Fitting a minibinder to the helices of a bacterial cytochrome

How does a small protein grip a surface that is partly greasy and partly charged? The target, a c-type cytochrome from Brevundimonas (possibly a single domain of it), presents helices on which aliphatic side chains lie among carboxylates, amides and a histidine. A binder has to cover the nonpolar patches while leaving the polar groups with either water or a partner.

Target sequence: MPLPAPAPAPTPARPIVQASVGLPSGAGRELTQRTCTGCHGVDAITAQGRTPDGWAQIINQMQNMGLSASEEDLVQIHAYLSRNLPPR

Starting binder, 94 residues: EEEEEEEEEGESSAARMRRLKRAIERAIRRRKLFRAVVFLNQLHRVYRRGGGGDEIFREILEDILREMERIGLKDSAAYRLLKDRIEEFLRELQ

Structure prediction before any mutation:
């Protein structure tokens, strides 16, 4: 019988629905989306999985180009990307 | 500007790892936890490429954990993520 509620959050989705589809679920997803897609689209983030070292290099490049995020946020973003987008 | 340790020609893997240990501890004391993550990635790479040094790597990781505990930033999500990663490396060395 049908399951009554495959409930994604009832958040107002909009074009963010597409961005949400592009980033895997997990702790740090919203922070990563907010912080990183200001400079790049979600597709650039999800195009390749990378090693933790690889993600750190990407984050360093974004900092060199003007990303303004706290050290605390960057650690969480790095952990999220490394866990959910490992090398394929 | 971020602090980065330059590699020197002819430096042994053990010497590079000890230099990175100091960089990590310095970054942690300054609350530059992402900087510490970057140096930890480099430390792990030097360890992997060195073809040995398990005991030095373990000692360094344990020393870093002791420094983190001394500083006492336990309620930070970044602190916990850094600590968890170091402990994961230690588990892999068993």

Every structure and outcome here comes from computer prediction, and no binding has been measured.

In the starting model, the binder's second helix sets Phe34 among target Ala56, Ile59, Glu71, Leu74, Val75 and His78, and the backbone of binder residues 33 to 35 hydrogen bonds to target Glu71. The binder's fourth helix lies along target Glu72, Val75, Gln76 and Ala79. Mutations are always in the binder. Each candidate is made from, and compared with, the incumbent, the best design so far, which stays in place unless a replacement is stated.

What does Ala78Trp do in the fourth helix? Result: Predicted affinity decreases sharply. The alanine's methyl group rests against target Glu72 and Val75, whereas with tryptophan the model cannot place the binder reliably. The likely reason is that an indole ring needs far more room than this close approach allows.

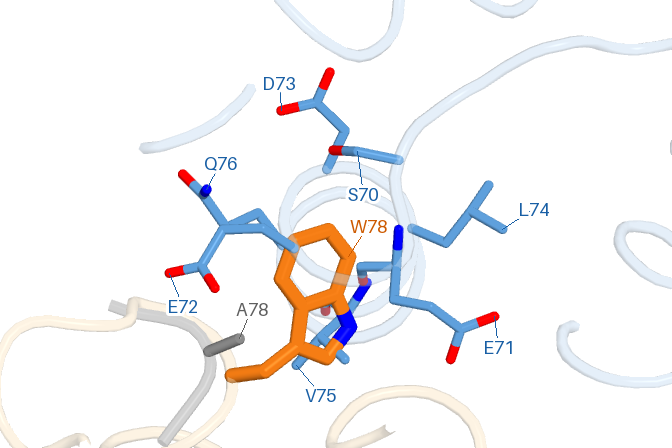
Ala78Trp overlaid on the earlier pose near target Glu72 and Val75, with the old side chain gray, the new one orange and target residues blue. Only one of the repeated predictions is pictured each time, with dashes for its possible hydrogen bonds; the description keeps to bonds found in a majority of the models.

How do Arg31Lys and Leu81Phe fare together? Result: The pair is predicted to destabilize the complex greatly. Binder Arg31, in a loop, only grazes target Glu71, while Leu81 lies against target Val75, Gln76 and Ala79. No dependable pose emerges. A rigid ring at 81 may crowd the target helix, but the two mutations cannot be judged separately.

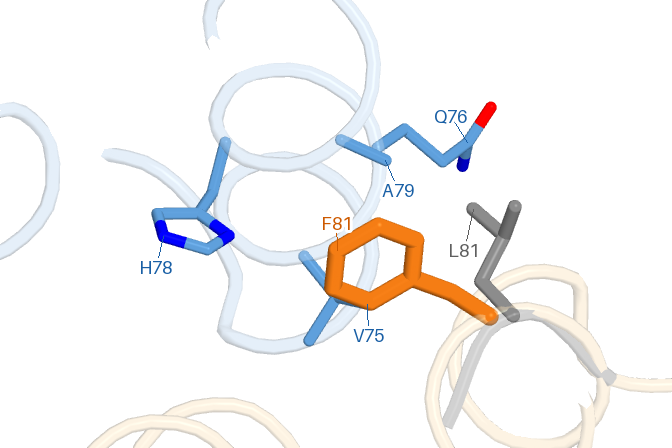
Leu81Phe overlaid on the earlier pose beside target Val75, Gln76 and Ala79.

What happens with Phe34Ile, at the start of the second helix? Result: Predicted affinity is much lower. The phenylalanine spans both target helices, from Ala56 and Ile59 to Leu74, Val75 and His78, and without it the binder's placement becomes uncertain. Isoleucine is also hydrophobic, but is probably too short and too differently shaped to fill the same space.

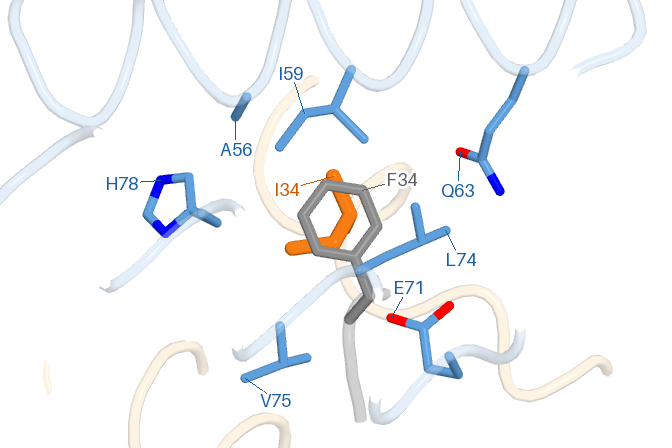
Phe34Ile among target Ala56, Ile59, Leu74, Val75 and His78.

What follows from combining Glu2Tyr and Leu81Ile? Result: Predicted affinity increases, and this candidate becomes the incumbent, carrying both mutations forward. Binder position 2 has no persistent target contact before or after, and Ile81 touches the same target residues as leucine did: Val75, Gln76 and Ala79. Isoleucine may fit them more snugly, but the contacts do not explain the gain or show which mutation supplies it.

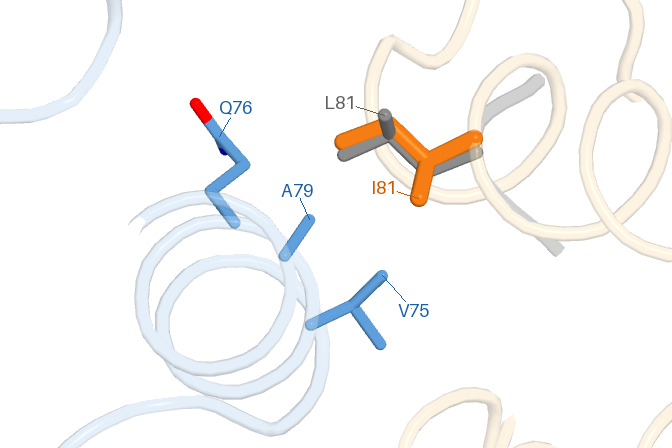
Leu81Ile against target Val75, Gln76 and Ala79.

What is the effect of Arg45Leu, further along the second helix? Result: Predicted affinity is essentially unchanged. The arginine's salt bridge to target Asp53 gives way to simple packing against the same residue. The ion pair seems to add little, perhaps because water competes well for both charges.

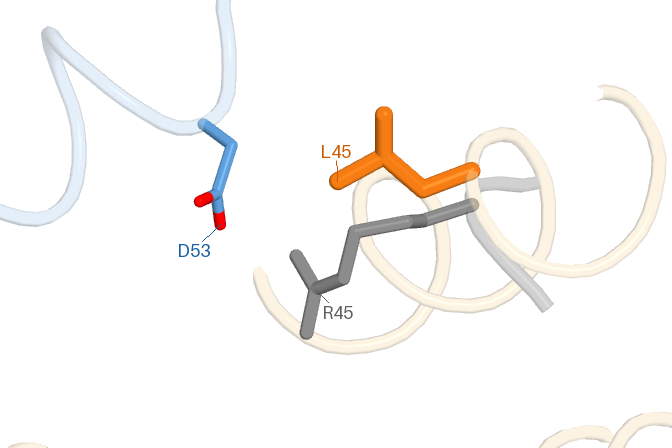
Arg45Leu next to target Asp53.

How does Lys32Gln behave in the loop before the second helix? Result: The complex is predicted to be about as stable as before. Lysine leans on target Glu71, while glutamine hardly reaches it, and binder Tyr2 picks up a contact with target Asn60. A positive charge at 32 appears dispensable, even beside a carboxylate.

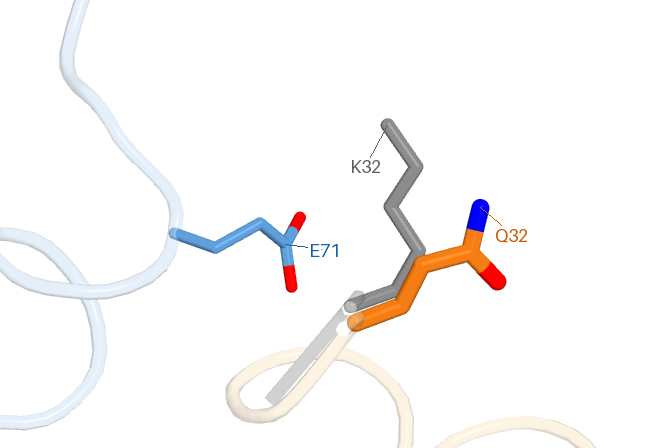
Lys32Gln near target Glu71.

What does Val37Leu do on the second helix? Result: Predicted affinity decreases. Leucine touches target Val75 and His78 just as valine does, but one turn along, binder Asn41 loses both its packing on target Pro52 and its hydrogen bond to that residue's backbone. The longer side chain may nudge the helix away from Pro52.

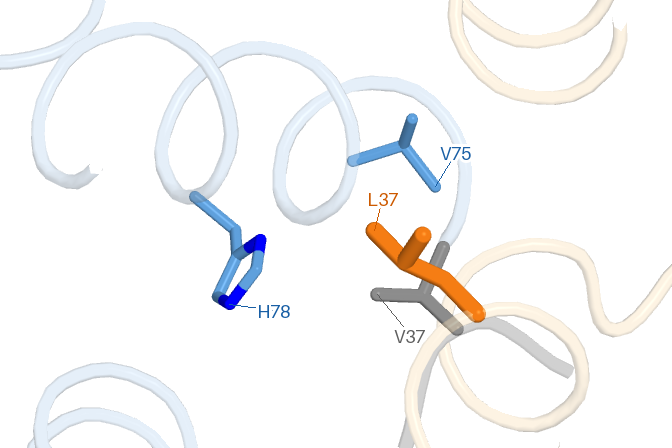
Val37Leu beside target Val75 and His78.

How does the complex respond to Ala78Leu? Result: A large decrease in affinity is predicted. Alanine's close fit against target Glu72 and Val75 is replaced by no well-defined binding arrangement. Since leucine and tryptophan share this outcome, the gap probably admits only a small side chain.

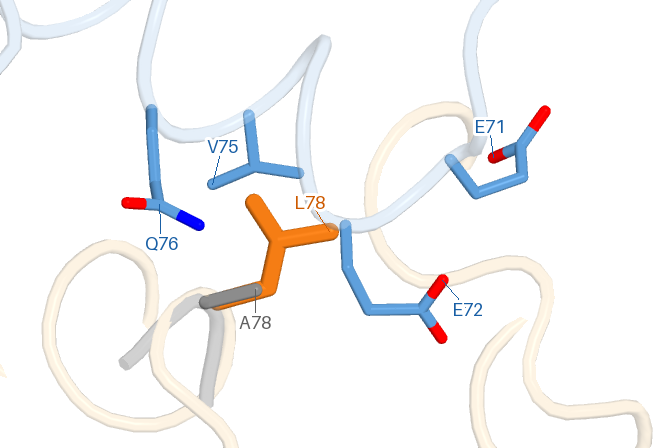
Ala78Leu overlaid on the earlier pose near target Glu72 and Val75.

What comes of pairing Val37Tyr with Ile81Ala? Result: Predicted affinity is far lower, and the docking is unreliable. Both original residues touch target Val75, with Val37 also meeting target His78 and Ile81 meeting target Gln76 and Ala79. Tyrosine could overfill one spot and alanine could leave a hollow at the other, and either might account for the loss.

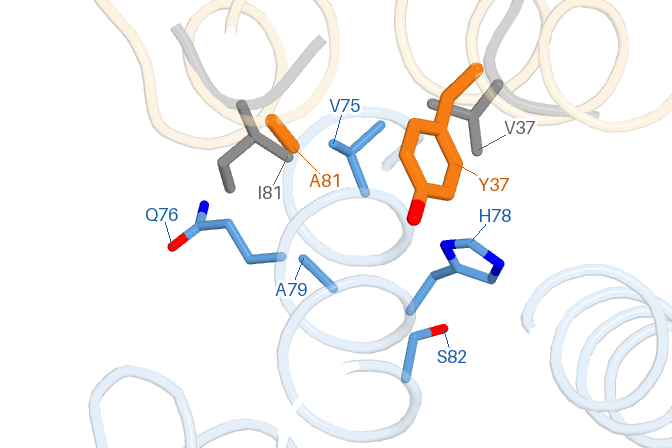
Val37Tyr and Ile81Ala overlaid on the earlier pose around target Val75, Gln76, His78 and Ala79.

What about Lys32Ile? Result: This mutation is predicted to destabilize the complex severely. Lysine lies against target Glu71, but the isoleucine version has no trustworthy pose. Lost charge is an unlikely explanation, because glutamine is tolerated. A branched, nonpolar side chain may instead sit poorly by the carboxylate, or distort the loop leading into the backbone that binds it.

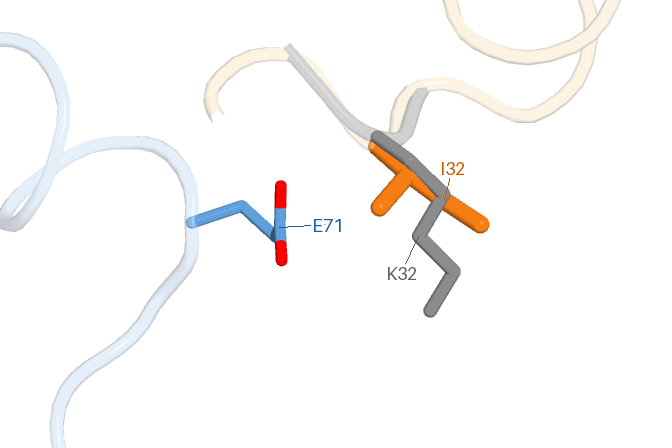
Lys32Ile overlaid on the earlier pose near target Glu71.

How do Leu33Tyr and Phe34Leu act together? Result: Predicted affinity decreases steeply. Binder Tyr33 keeps the backbone hydrogen bond to target Glu71 and adds packing on target Glu71, Glu72 and Val75. Leu34, however, reaches only target Ile59 and His78. The backbone bonds from binder positions 34 and 35 to Glu71 disappear, as do the contacts of binder Val37. Losing the ring is the likelier cause, given Phe34Ile, though the tyrosine may contribute.

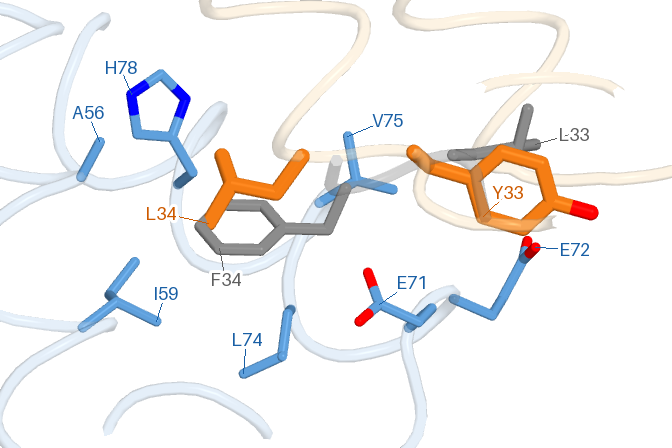
Leu33Tyr and Phe34Leu near target Ile59, Glu71, Glu72, Val75 and His78.

What does Glu9Ser do in the binder's acidic N-terminal stretch? Result: Predicted affinity stays about level. Neither side chain holds a contact with the target, so this charge seems to matter little to the interface.

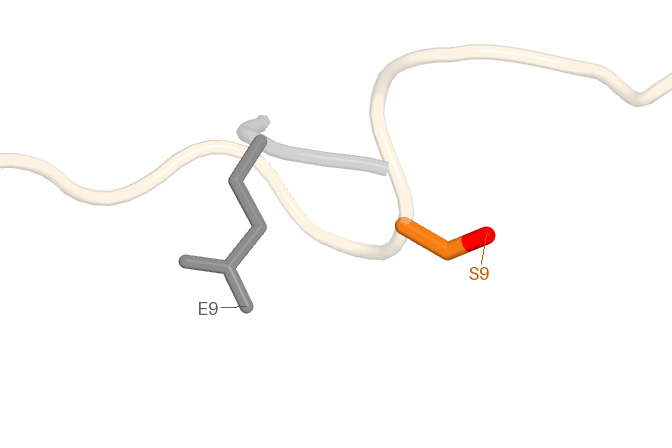
Glu9Ser, with the old binder overlaid on the new pose and no target residue close enough to draw.

What is the effect of Ala23Leu with Val46Ala? Result: No appreciable change in affinity is predicted. These positions, in the first and second helices, make no lasting target contact in either form. Binder Tyr2 gains packing and a backbone hydrogen bond with target Asn60, again without evident benefit.

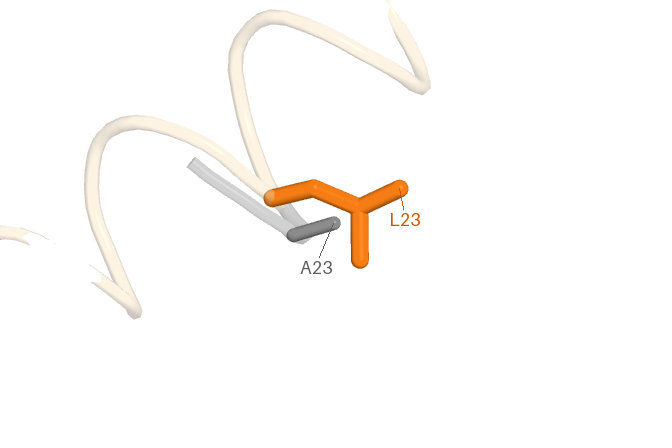
Ala23Leu, with no target residue close enough to draw.

How does Val37Leu fare alongside Glu59Arg? Result: Predicted affinity is lower. Binder position 59, in the third helix, stays clear of the target with either charge. Leu37 keeps target His78 but loses target Val75, and binder Asn41 again lets go of target Pro52. The resemblance to Val37Leu alone suggests that the leucine is responsible.

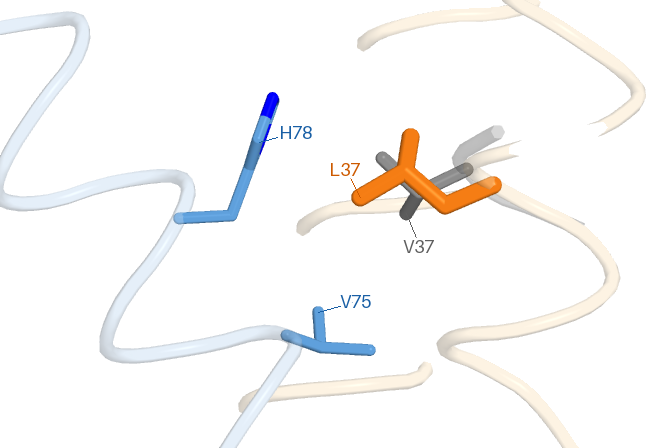
Val37Leu near target Val75 and His78.

What happens with Asn41Phe on the second helix? Result: The mutation is predicted to stabilize the complex, and this candidate takes over as the incumbent. Asparagine touches target Pro52 and Asp53 and hydrogen bonds to the Pro52 backbone. Phenylalanine gives up that bond but keeps the packing and extends it to target Ala56 and His78. Binder Phe34 now also meets target Asn60, and binder Arg35 hydrogen bonds to target Asn60 and Gln63, while binder Val37 slips almost out of contact. A broad ring against proline, alanine and histidine plausibly buries more surface, and the small resettling of the helix may help too.

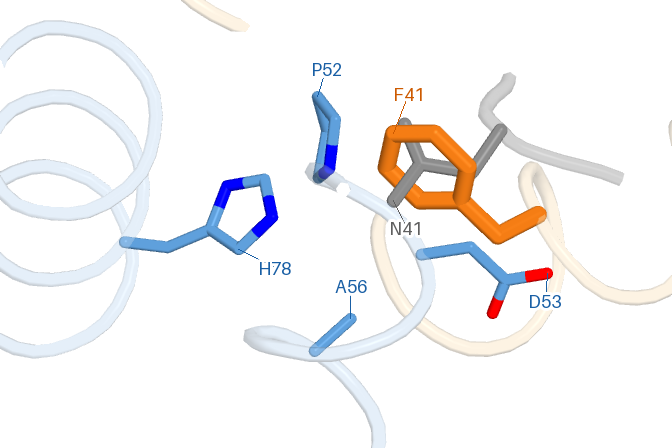
Asn41Phe among target Pro52, Asp53, Ala56 and His78.

With Phe41 in place, what do Glu8Leu and Val37Leu do? Result: Predicted affinity is much the same. Binder position 8 remains free of the target. Where Val37 only brushes target Val75 and His78, Leu37 rests on His78, but binder Phe34 loses its own contact with that histidine, so one contact is traded for another.

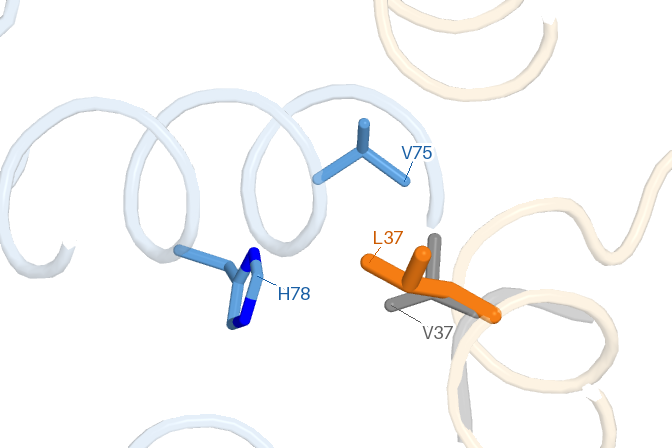
Val37Leu, in the candidate that also carries Glu8Leu, beside target Val75 and His78.

And what does Val37Leu do alone in this incumbent? Result: It leaves predicted affinity about where it is. Leu37 again takes over the contact with target His78 from binder Phe34. The mutation that is costly beside Asn41 is thus neutral beside Phe41, perhaps because there is no longer a side-chain hydrogen bond at 41 to disturb. The value of a mutation can depend on its neighbors.

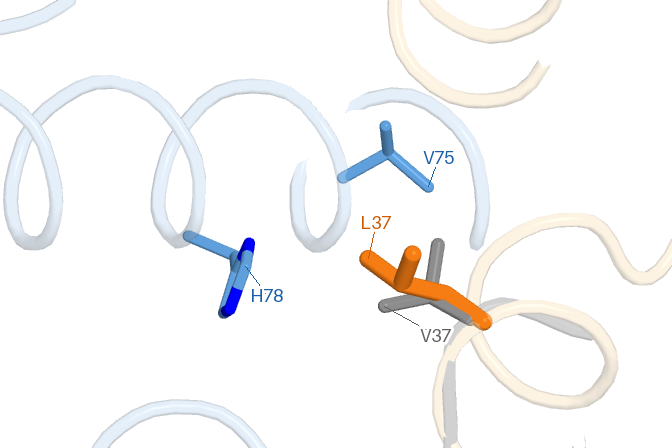
Val37Leu with target Val75 and His78.

How does Glu4Gly affect the complex? Result: It is predicted neither to stabilize nor to destabilize it noticeably. This N-terminal loop position has no regular partner on the target as glutamate or glycine, which fits the lack of effect.

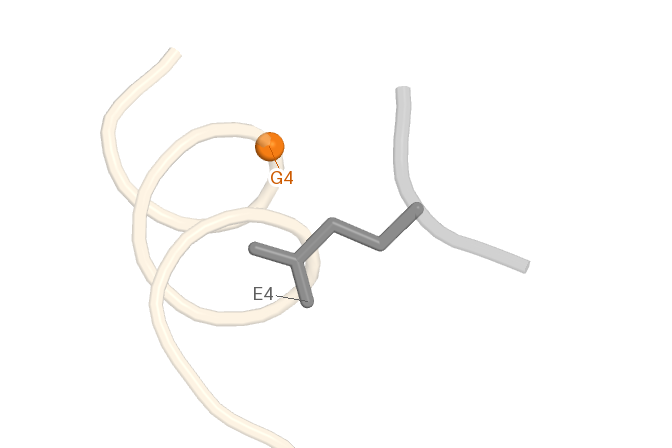
Glu4Gly, with the old binder overlaid on the new pose and no target residue close enough to draw.

What do Leu73Ile and Lys83Ala do together? Result: Predicted affinity holds roughly steady. Neither the loop position 73 nor the fourth-helix position 83 engages the target, before or after. Binder Ala77 loses its contact with target Gln76, apparently at little cost.

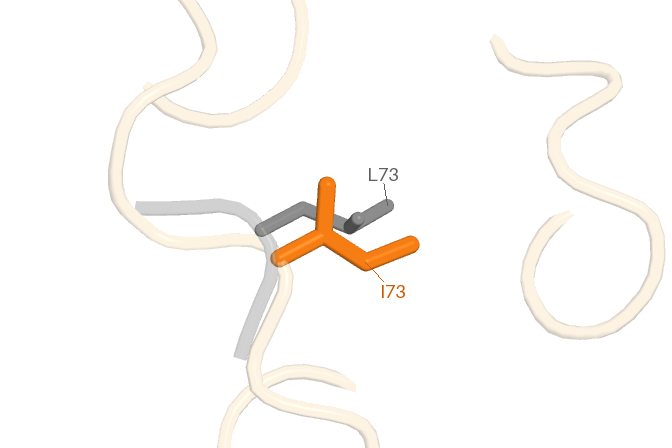
Leu73Ile, with no target residue close enough to draw.

The best design overall is the Asn41Phe candidate, which also carries Glu2Tyr and Leu81Ile. Its predicted affinity is far higher than that of the starting binder, and its interface is modelled with confidence.

Final binder: EYEEEEEEEGESSAARMRRLKRAIERAIRRRKLFRAVVFLFQLHRVYRRGGGGDEIFREILEDILREMERIGLKDSAAYRILKDRIEEFLRELQ

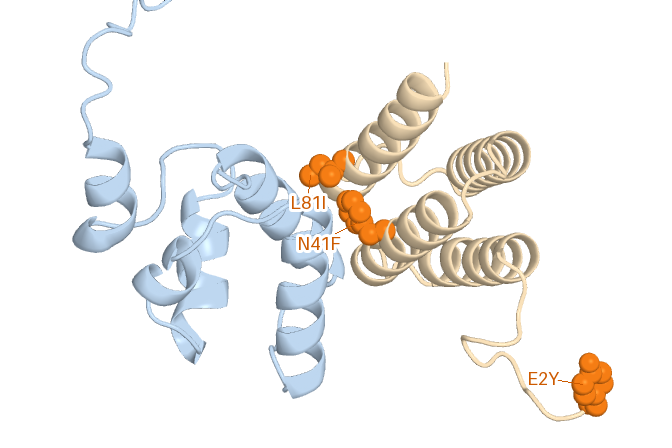
The final complex, with the target pale blue, the binder pale orange and the side chains that differ from the start as orange spheres.

For this target, the predictions favor two aromatic rings on the binder's second helix. Phe34 fills the space bounded by target Ala56, Ile59, Leu74, Val75 and His78, and Phe41 covers target Pro52, Asp53, Ala56 and His78. Polar contacts flank them: the backbone of binder residues 33 to 35 binds target Glu71, and Arg35 reaches target Asn60 and Gln63. On the fourth helix, the predictions favor alanine at 78, close against target Glu72 and Val75, and a medium aliphatic side chain such as isoleucine at 81, over target Val75, Gln76 and Ala79.

The modelled outcomes argue against bulk at binder position 78, an aliphatic replacement for Phe34, and isoleucine at 32, where lysine or glutamine serves. Valine is the safer choice at 37, with leucine tolerated only once Phe41 is present. Phenylalanine or alanine at 81 and tyrosine at 37 also deserve caution, though each appears only alongside another mutation. The salt bridge from binder Arg45 to target Asp53 appears optional, and most changes away from the interface leave predicted affinity as it is.